# Tuning a nanobody against a tetratricopeptide repeat protein

A tyrosine on one of the target's helices stood at the centre of this site, with acidic residues, arginines and leucines around it. The target was a tetratricopeptide repeat protein from Streptomycetaceae, possibly a single domain of it, and the binder was a 120-residue nanobody. All structures and outcomes here were computed, so treat them as plausible predictions that no experiment has checked.

Target sequence: MLAQALNNLANAWARSGEPATALPYVEESMSLLTGRSSDPYLVVSTKTYAQILHRLGRYDEAIDRIYQLRALGREQGSAHVEFDFAEFLGTVLDQRGQREPAIAHWRRALELATEQGRPAERLRARLAAD

Starting nanobody: QVQLQESGGGLVQPGGSLRLSCAASGSISNIQVRGWYRQDPGKGRELVALIFRSGKTWYAGSVKGRFTISRDNAKNTVYLEMSSLKPEDTAVYYCNADPLDARYGAEEFWGQGTQVTVSS

Predicted complex (target, then binder):
Amino acid sequence: MLAQALNNLANAWARSGEPATALPYVEESMSLLTGRSSDPYLVVSTKTYAQILHRLGRYDEAIDRIYQLRALGREQGSAHVEFDFAEFLGTVLDQRGQREPAIAHWRRALELATEQGRPAERLRARLAAD
Amino acid sequence: QVQLQESGGGLVQPGGSLRLSCAASGSISNIQVRGWYRQDPGKGRELVALIFRSGKTWYAGSVKGRFTISRDNAKNTVYLEMSSLKPEDTAVYYCNADPLDARYGAEEFWGQGTQVTVSS
Repeated sequence: MLAQALNNLANAWARSGEPATALPYVEESMSLLTGRSSDPYLVVSTKTYAQILHRLGRYDEAIDRIYQLRALGREQGSAHVEFDFAEFLGTVLDQRGQREPAIAHWRRALELATEQGRPAERLRARLAAD
Repeated sequence: QVQLQESGGGLVQPGGSLRLSCAASGSISNIQVRGWYRQDPGKGRELVALIFRSGKTWYAGSVKGRFTISRDNAKNTVYLEMSSLKPEDTAVYYCNADPLDARYGAEEFWGQGTQVTVSS
């Protein structure tokens, strides 16, 4: 699908350290998917968009996309989205200097990781670092 | 806690309009997003529209151009203005609120729902 290809290209540019180059590709992926609001790939592309915005330091916009991700996850019944929401929101809040709310969200992500059988080594390390 | 109350549902002809309201009370200063979902019996809940604390909005493709979400902060109320209604818009409409505070991060707030029926 064209939307998936655009999202994969956006991820590749972001991973190569060029999130500004990635941005128009993820925006086009989102535009194509918004006409199909029940498409499961909308959740995936929303997460990519939030990650790119975060890499660009556009934290308020990243938070909006993280909350959009959660809303879409509820629609689709995707339990994995709650983990992504909590982990990523914690990361963005920490970058904004909001340490206490960040830790609270990371603790929630750790609870979800345990419930879902996910590896949680990185979260435990974050919560142990003072 | 936050309590949400929907109103404004009803029976309308195809092509008609309705305005839904969702009044919020309680500890509302920490809410980051408010939204509308809809649900037919036996189906999953569909996300319809969101309004973020920033004032930016998002719409599902099925309603974009026909529905408008807005808010009145003085009344702590979010609206869904629905126009050009189609039979497929028939559903129970629920409003929702998501807080930023992680002590309530797993906790979301829902209204009781209001029925919208579009039929000839």

Numbering runs sequentially along each chain, with no antibody scheme applied. Each step was compared with the parent, meaning the best design up to that point.

## 1. p.Phe52Asp

This CDR2 swap was predicted to be strongly deleterious. The binder's Phe52 had rested against target Asp64 and Gln68, whereas the variant could not be placed reliably. Aspartate probably gave up the ring's broad contact surface while bringing a negative charge close to Asp64.

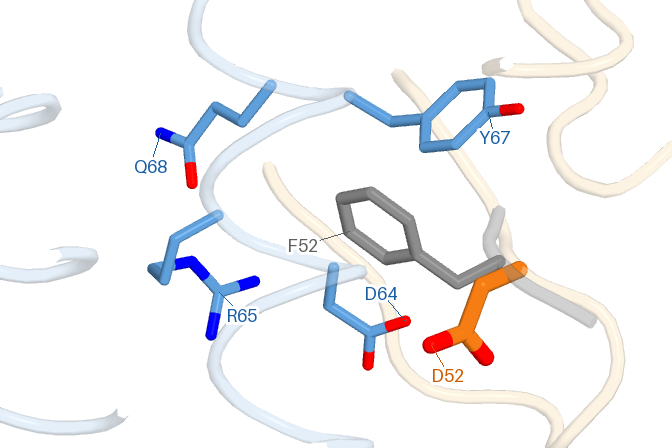
The p.Phe52Asp variant laid onto the parent's pose, with the old side chain gray, the new one orange and target Asp64, Arg65, Tyr67 and Gln68 blue. Here and below, any dashes link polar atoms that lie close in one sampled model; the text goes by what most predictions agree on, which may be fewer bonds.

## 2. p.Ser54Thr and p.Asp101Leu

With these swaps in CDR2 and CDR3, predicted affinity increased. The binder's Thr54 kept serine's hydrogen bond to target Asp64 and added packing against Asp60 and Asp64, as its extra methyl group might allow. Binder Asp101 had lacked a steady partner, but leucine reached target Pro101, a suitably nonpolar neighbour.

Elsewhere, framework Tyr37 let go of target Ala71, and framework Leu47 stopped packing on Glu75. Neither swap could be credited alone, and both were carried forward.

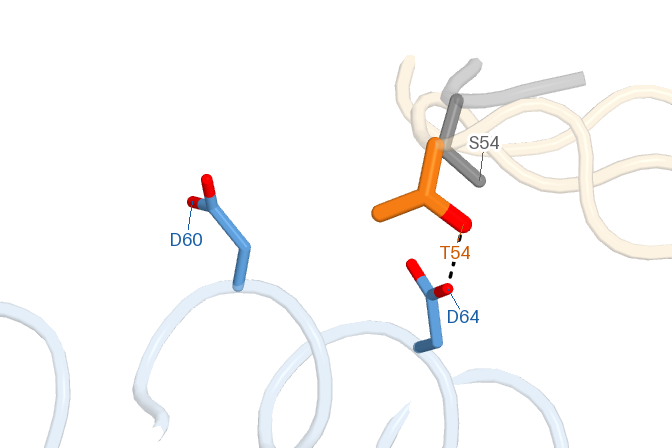
The p.Ser54Thr swap beside target Asp60 and Asp64.

## 3. p.Gln32Leu

Leucine at this CDR1 position was predicted to destabilize the complex severely. The binder's Gln32 had lain against target Tyr67, and no trustworthy pose emerged without it. Leucine can pack on aromatic rings too, so glutamine's unbranched stem or polar tip may have mattered.

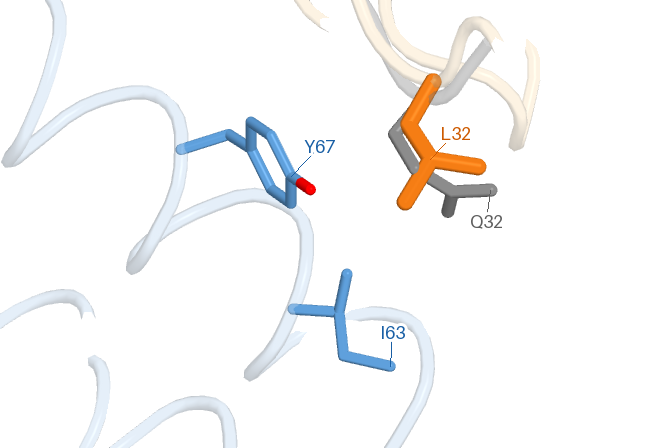
The p.Gln32Leu swap near target Ile63 and Tyr67.

## 4. p.Phe52Ser

The modelled interaction got much weaker with serine at binder position 52. In this parent, phenylalanine covered target Asp64, Tyr67 and Gln68, while the variant's placement was uncertain. Since serine is uncharged, repulsion could not explain both this result and step 1. Loss of the ring was the likelier common cause.

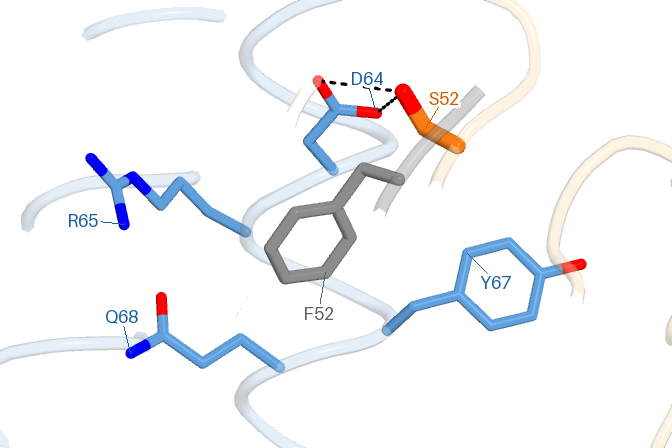
The p.Phe52Ser swap among target Asp64, Arg65, Tyr67 and Gln68.

## 5. p.Gln32Pro

This swap was predicted to diminish binding sharply. No dependable pose was found to replace the one with binder Gln32 against target Tyr67. Proline has less reach and restricts the backbone, so it may have reshaped CDR1. Like leucine, it also lacks glutamine's amide.

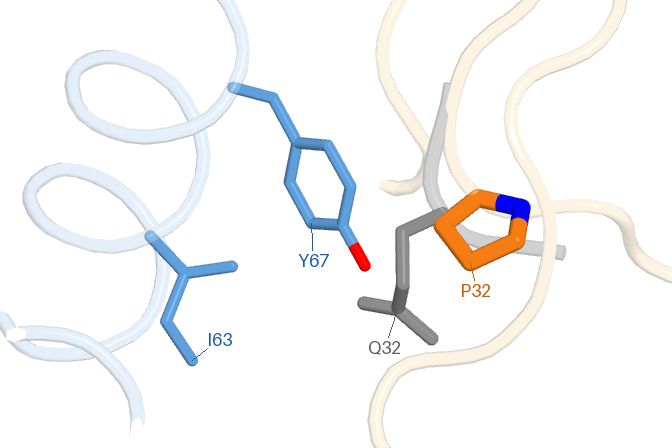
The p.Gln32Pro swap near target Ile63 and Tyr67.

## 6. p.Arg53Lys

Exchanging these basic residues in CDR2 was predicted to be roughly neutral. The binder's Arg53 had formed a salt bridge with target Asp60, but also sat near the like-charged Arg96. Lysine did neither and only grazed Asp64. The lost attraction and relieved repulsion may have cancelled out, and the parent kept arginine.

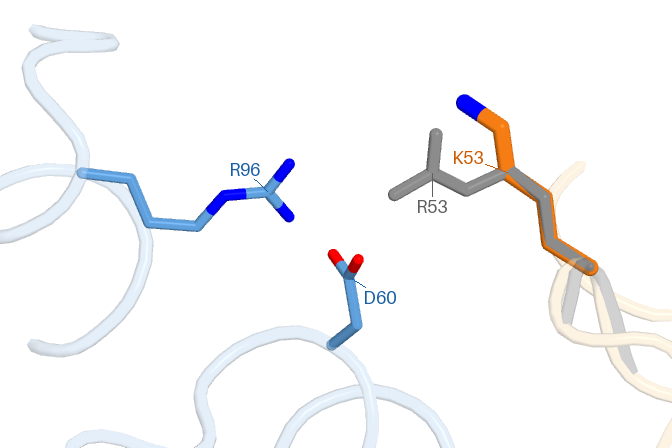
The p.Arg53Lys swap with target Asp60 and Arg96.

## 7. p.Trp58Tyr and p.Pro99Val

Predicted affinity decreased steeply with this pair. In CDR2, Trp58 had contacted target Ser37, Gln68 and Leu72, whereas tyrosine contacted Leu42 and Leu72. In CDR3, the backbone of Pro99 had hydrogen-bonded to target Tyr67, which valine merely brushed.

Binder Leu100 also lost its backbone hydrogen bond to target His105, and binder Leu47 and Leu50 left Ala71, although binder Ala106 picked up Phe85. A loosened CDR3 was a plausible cause, but the two effects could not be separated.

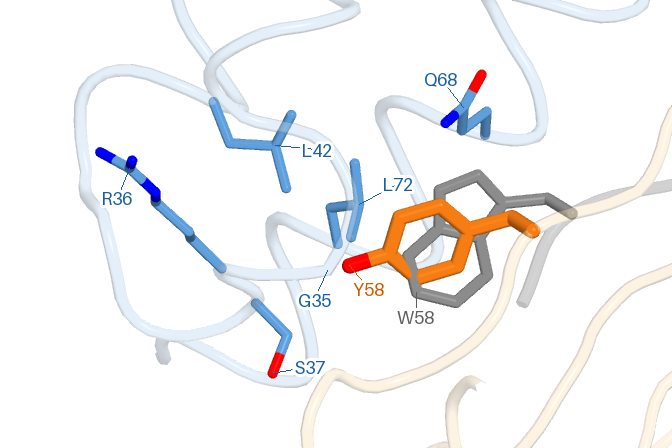
The p.Trp58Tyr swap with target Gly35, Arg36, Ser37, Leu42, Gln68 and Leu72.

## 8. p.Leu100Ile

This conservative CDR3 swap was predicted to be highly deleterious. The binder's Leu100 had packed against target Leu93 and hydrogen-bonded through its backbone to His105. Isoleucine retained that bond and added another to Tyr67, but lost the Leu93 contact, while binder Thr54 slipped off Asp60. Isoleucine branches closer to the backbone, which perhaps made it the wrong shape for this hydrophobic patch.

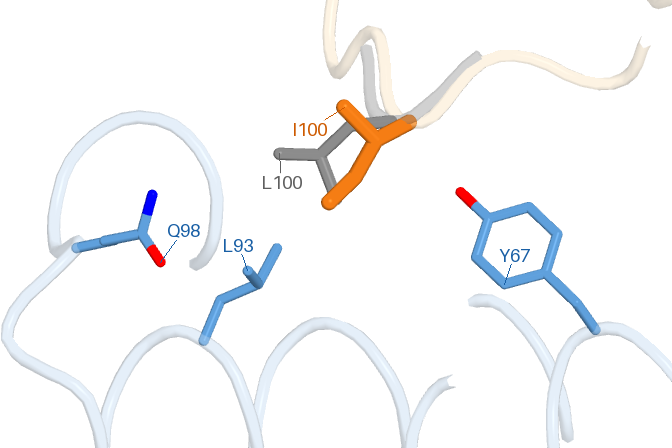
The p.Leu100Ile swap near target Tyr67, Leu93 and Gln98.

## 9. p.Leu101Phe

With phenylalanine at binder position 101, the modelled interaction got weaker. Both side chains leaned on target Pro101, and the variant even gained a salt bridge between binder Asp98 and target Arg74. The contacts did not explain the decline, and leucine stayed.

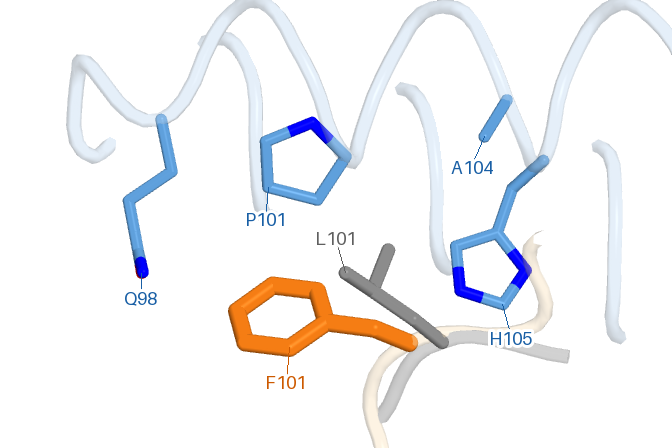
The p.Leu101Phe swap near target Gln98, Pro101, Ala104 and His105.

## 10. p.Gln32Arg and p.Pro99Val

Together these swaps were predicted to destabilize the complex greatly. The binder's Arg32 preserved glutamine's contact with target Tyr67 and added a salt bridge to Asp60, at the price of approaching Arg96. Binder Val99 held the backbone bond to Tyr67 this time, yet the bond from binder Leu100 to target His105 vanished again. That recurring loss cast suspicion on valine, though it was never tested alone.

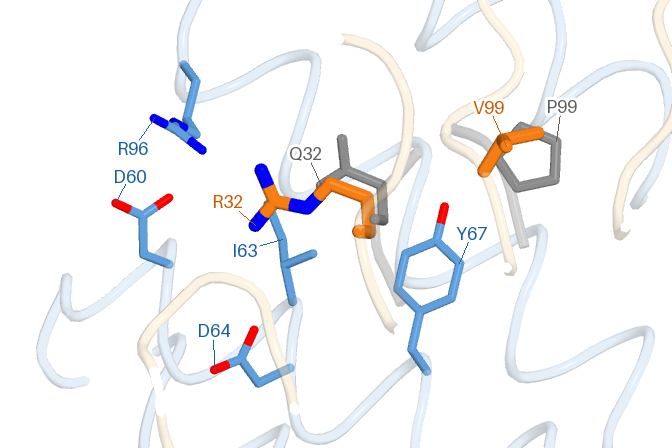
The p.Gln32Arg and p.Pro99Val swaps, with target Asp60, Ile63, Asp64, Tyr67 and Arg96.

## 11. p.Pro99Asp

A large drop in predicted affinity followed this swap. The binder's Pro99 had made a backbone hydrogen bond to target Tyr67, but the aspartate variant had no convincing pose. Taken with the valine variants, this suggested that proline's rigidity held CDR3 in a useful shape.

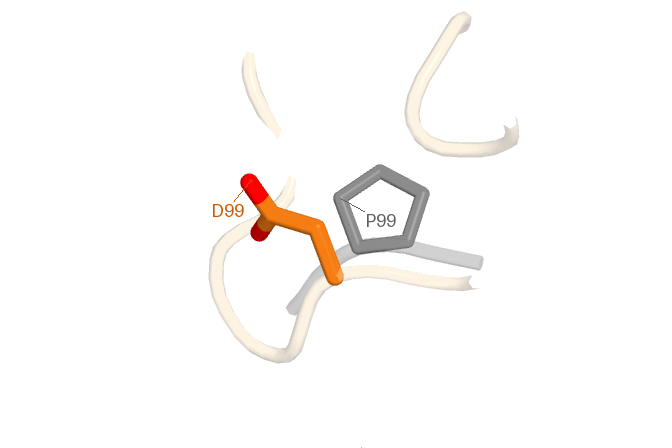
The p.Pro99Asp swap, with no target residue close enough to be drawn.

## 12. p.Lys56Ser

This CDR2 swap was predicted to boost binding substantially. The binder's Lys56 had made a salt bridge with target Glu61, whereas serine hydrogen-bonded to Asp64 and Arg65. Binder Leu50 lost contact with target Ala71.

A hydroxyl can both donate and accept hydrogen bonds, which suits adjacent acidic and basic residues. That compact arrangement was perhaps worth more than an ion pair on a long, flexible lysine. Ser56 joined the parent.

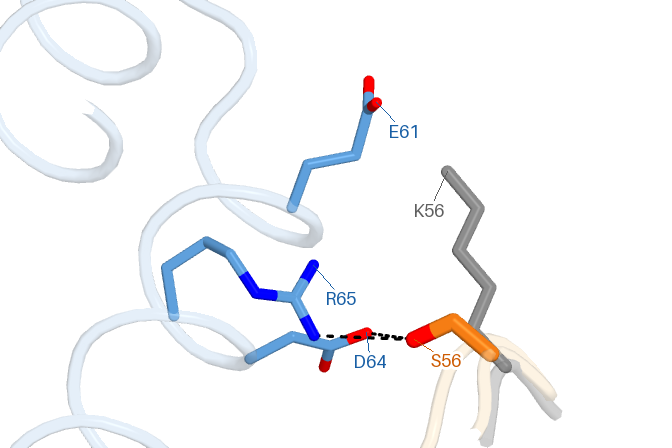
The p.Lys56Ser swap with target Glu61, Asp64 and Arg65.

## 13. p.Phe52Lys and p.Ser56Asp

The modelled interaction got far weaker with these CDR2 swaps. Binder Phe52 had covered target Asp64, Tyr67 and Gln68, and Ser56 had bonded to Asp64 and Arg65, but the variant could not be positioned with confidence. Losing the ring may have sufficed, as in steps 1 and 4, so aspartate's own effect remained unknown.

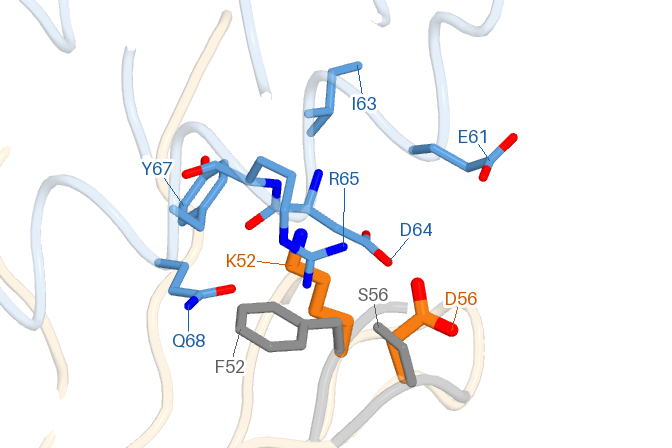
The p.Phe52Lys and p.Ser56Asp variant laid onto the parent's pose, with target Glu61, Ile63, Asp64, Arg65, Tyr67 and Gln68.

## 14. p.Trp58Phe and p.Ala106Ser

This combination was predicted to be beneficial. The binder's Phe58 kept tryptophan's contacts with target Gln68 and Leu72 and traded Ser37 for Leu42, a reasonable match for a nonpolar ring. In CDR3, Ala106 had no consistent partner, while serine lightly touched target Arg70 and Arg74. Binder Leu47 lost contact with target Ala71. Both swaps were kept, with their individual contributions unresolved.

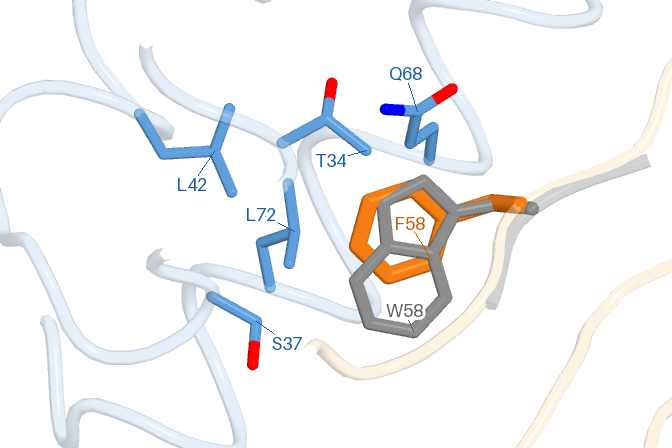
The p.Trp58Phe swap with target Thr34, Ser37, Leu42, Gln68 and Leu72.

## 15. p.Phe58Thr

Threonine at binder position 58 was predicted to diminish binding. Phenylalanine had spanned target Leu42, Gln68 and Leu72, but threonine only skimmed Gln68, presumably being too small to cover the leucines. Binder Thr54 gained packing on target Glu61 and a backbone bond to Asp64, while binder Ser56 lost its bond to Asp64. The swap was dropped.

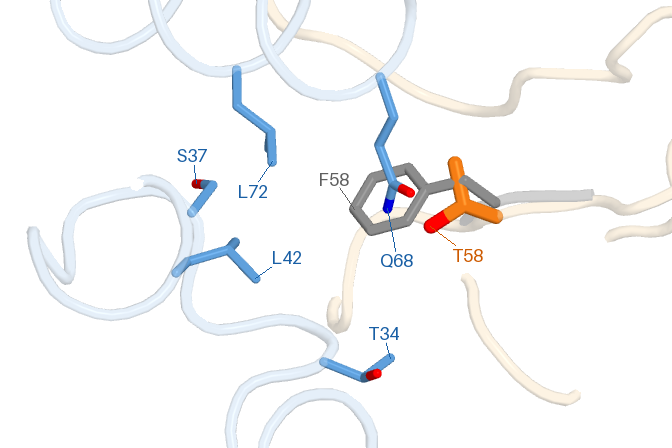
The p.Phe58Thr swap with target Thr34, Ser37, Leu42, Gln68 and Leu72.

## The final design

The best design came from step 14 and carried p.Ser54Thr, p.Lys56Ser, p.Trp58Phe, p.Asp101Leu and p.Ala106Ser. Its predicted binding was far stronger than that of the starting nanobody, and its interface was modelled with confidence.

Final sequence: QVQLQESGGGLVQPGGSLRLSCAASGSISNIQVRGWYRQDPGKGRELVALIFRTGSTFYAGSVKGRFTISRDNAKNTVYLEMSSLKPEDTAVYYCNADPLLARYGSEEFWGQGTQVTVSS

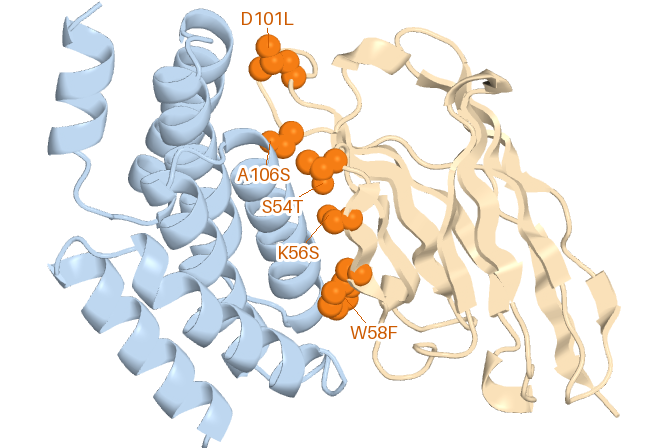
The final complex, with the target pale blue, the binder pale orange and the side chains that differ from the start as orange spheres.

## What this target wants

The predictions favored surrounding target Tyr67 with the binder's Gln32, Val33, Phe52, Asp98 and Pro99. Glutamine at 32, the ring at 52 and proline at 99 looked especially worth keeping, since every variant replacing them was predicted to bind much more weakly.

Facing target Asp60, Asp64 and Arg65, small hydroxyl residues were favored at binder positions 54 and 56, with the clearest evidence for Ser56. The target's nonpolar patches suited binder Phe58 over Leu42 and Leu72, Leu100 against Leu89 and Leu93, and Leu101 on Pro101. Binder Asp98 and Glu108 paired with target Arg70 and Arg74, respectively, though neither was varied.

The models argued against small polar replacements for the binder's rings at 52 and 58, isoleucine at 100 and phenylalanine at 101. They also cautioned against chasing salt bridges, since variants that gained one could still lose predicted affinity, while the largest predicted gain came from a swap that gave one up.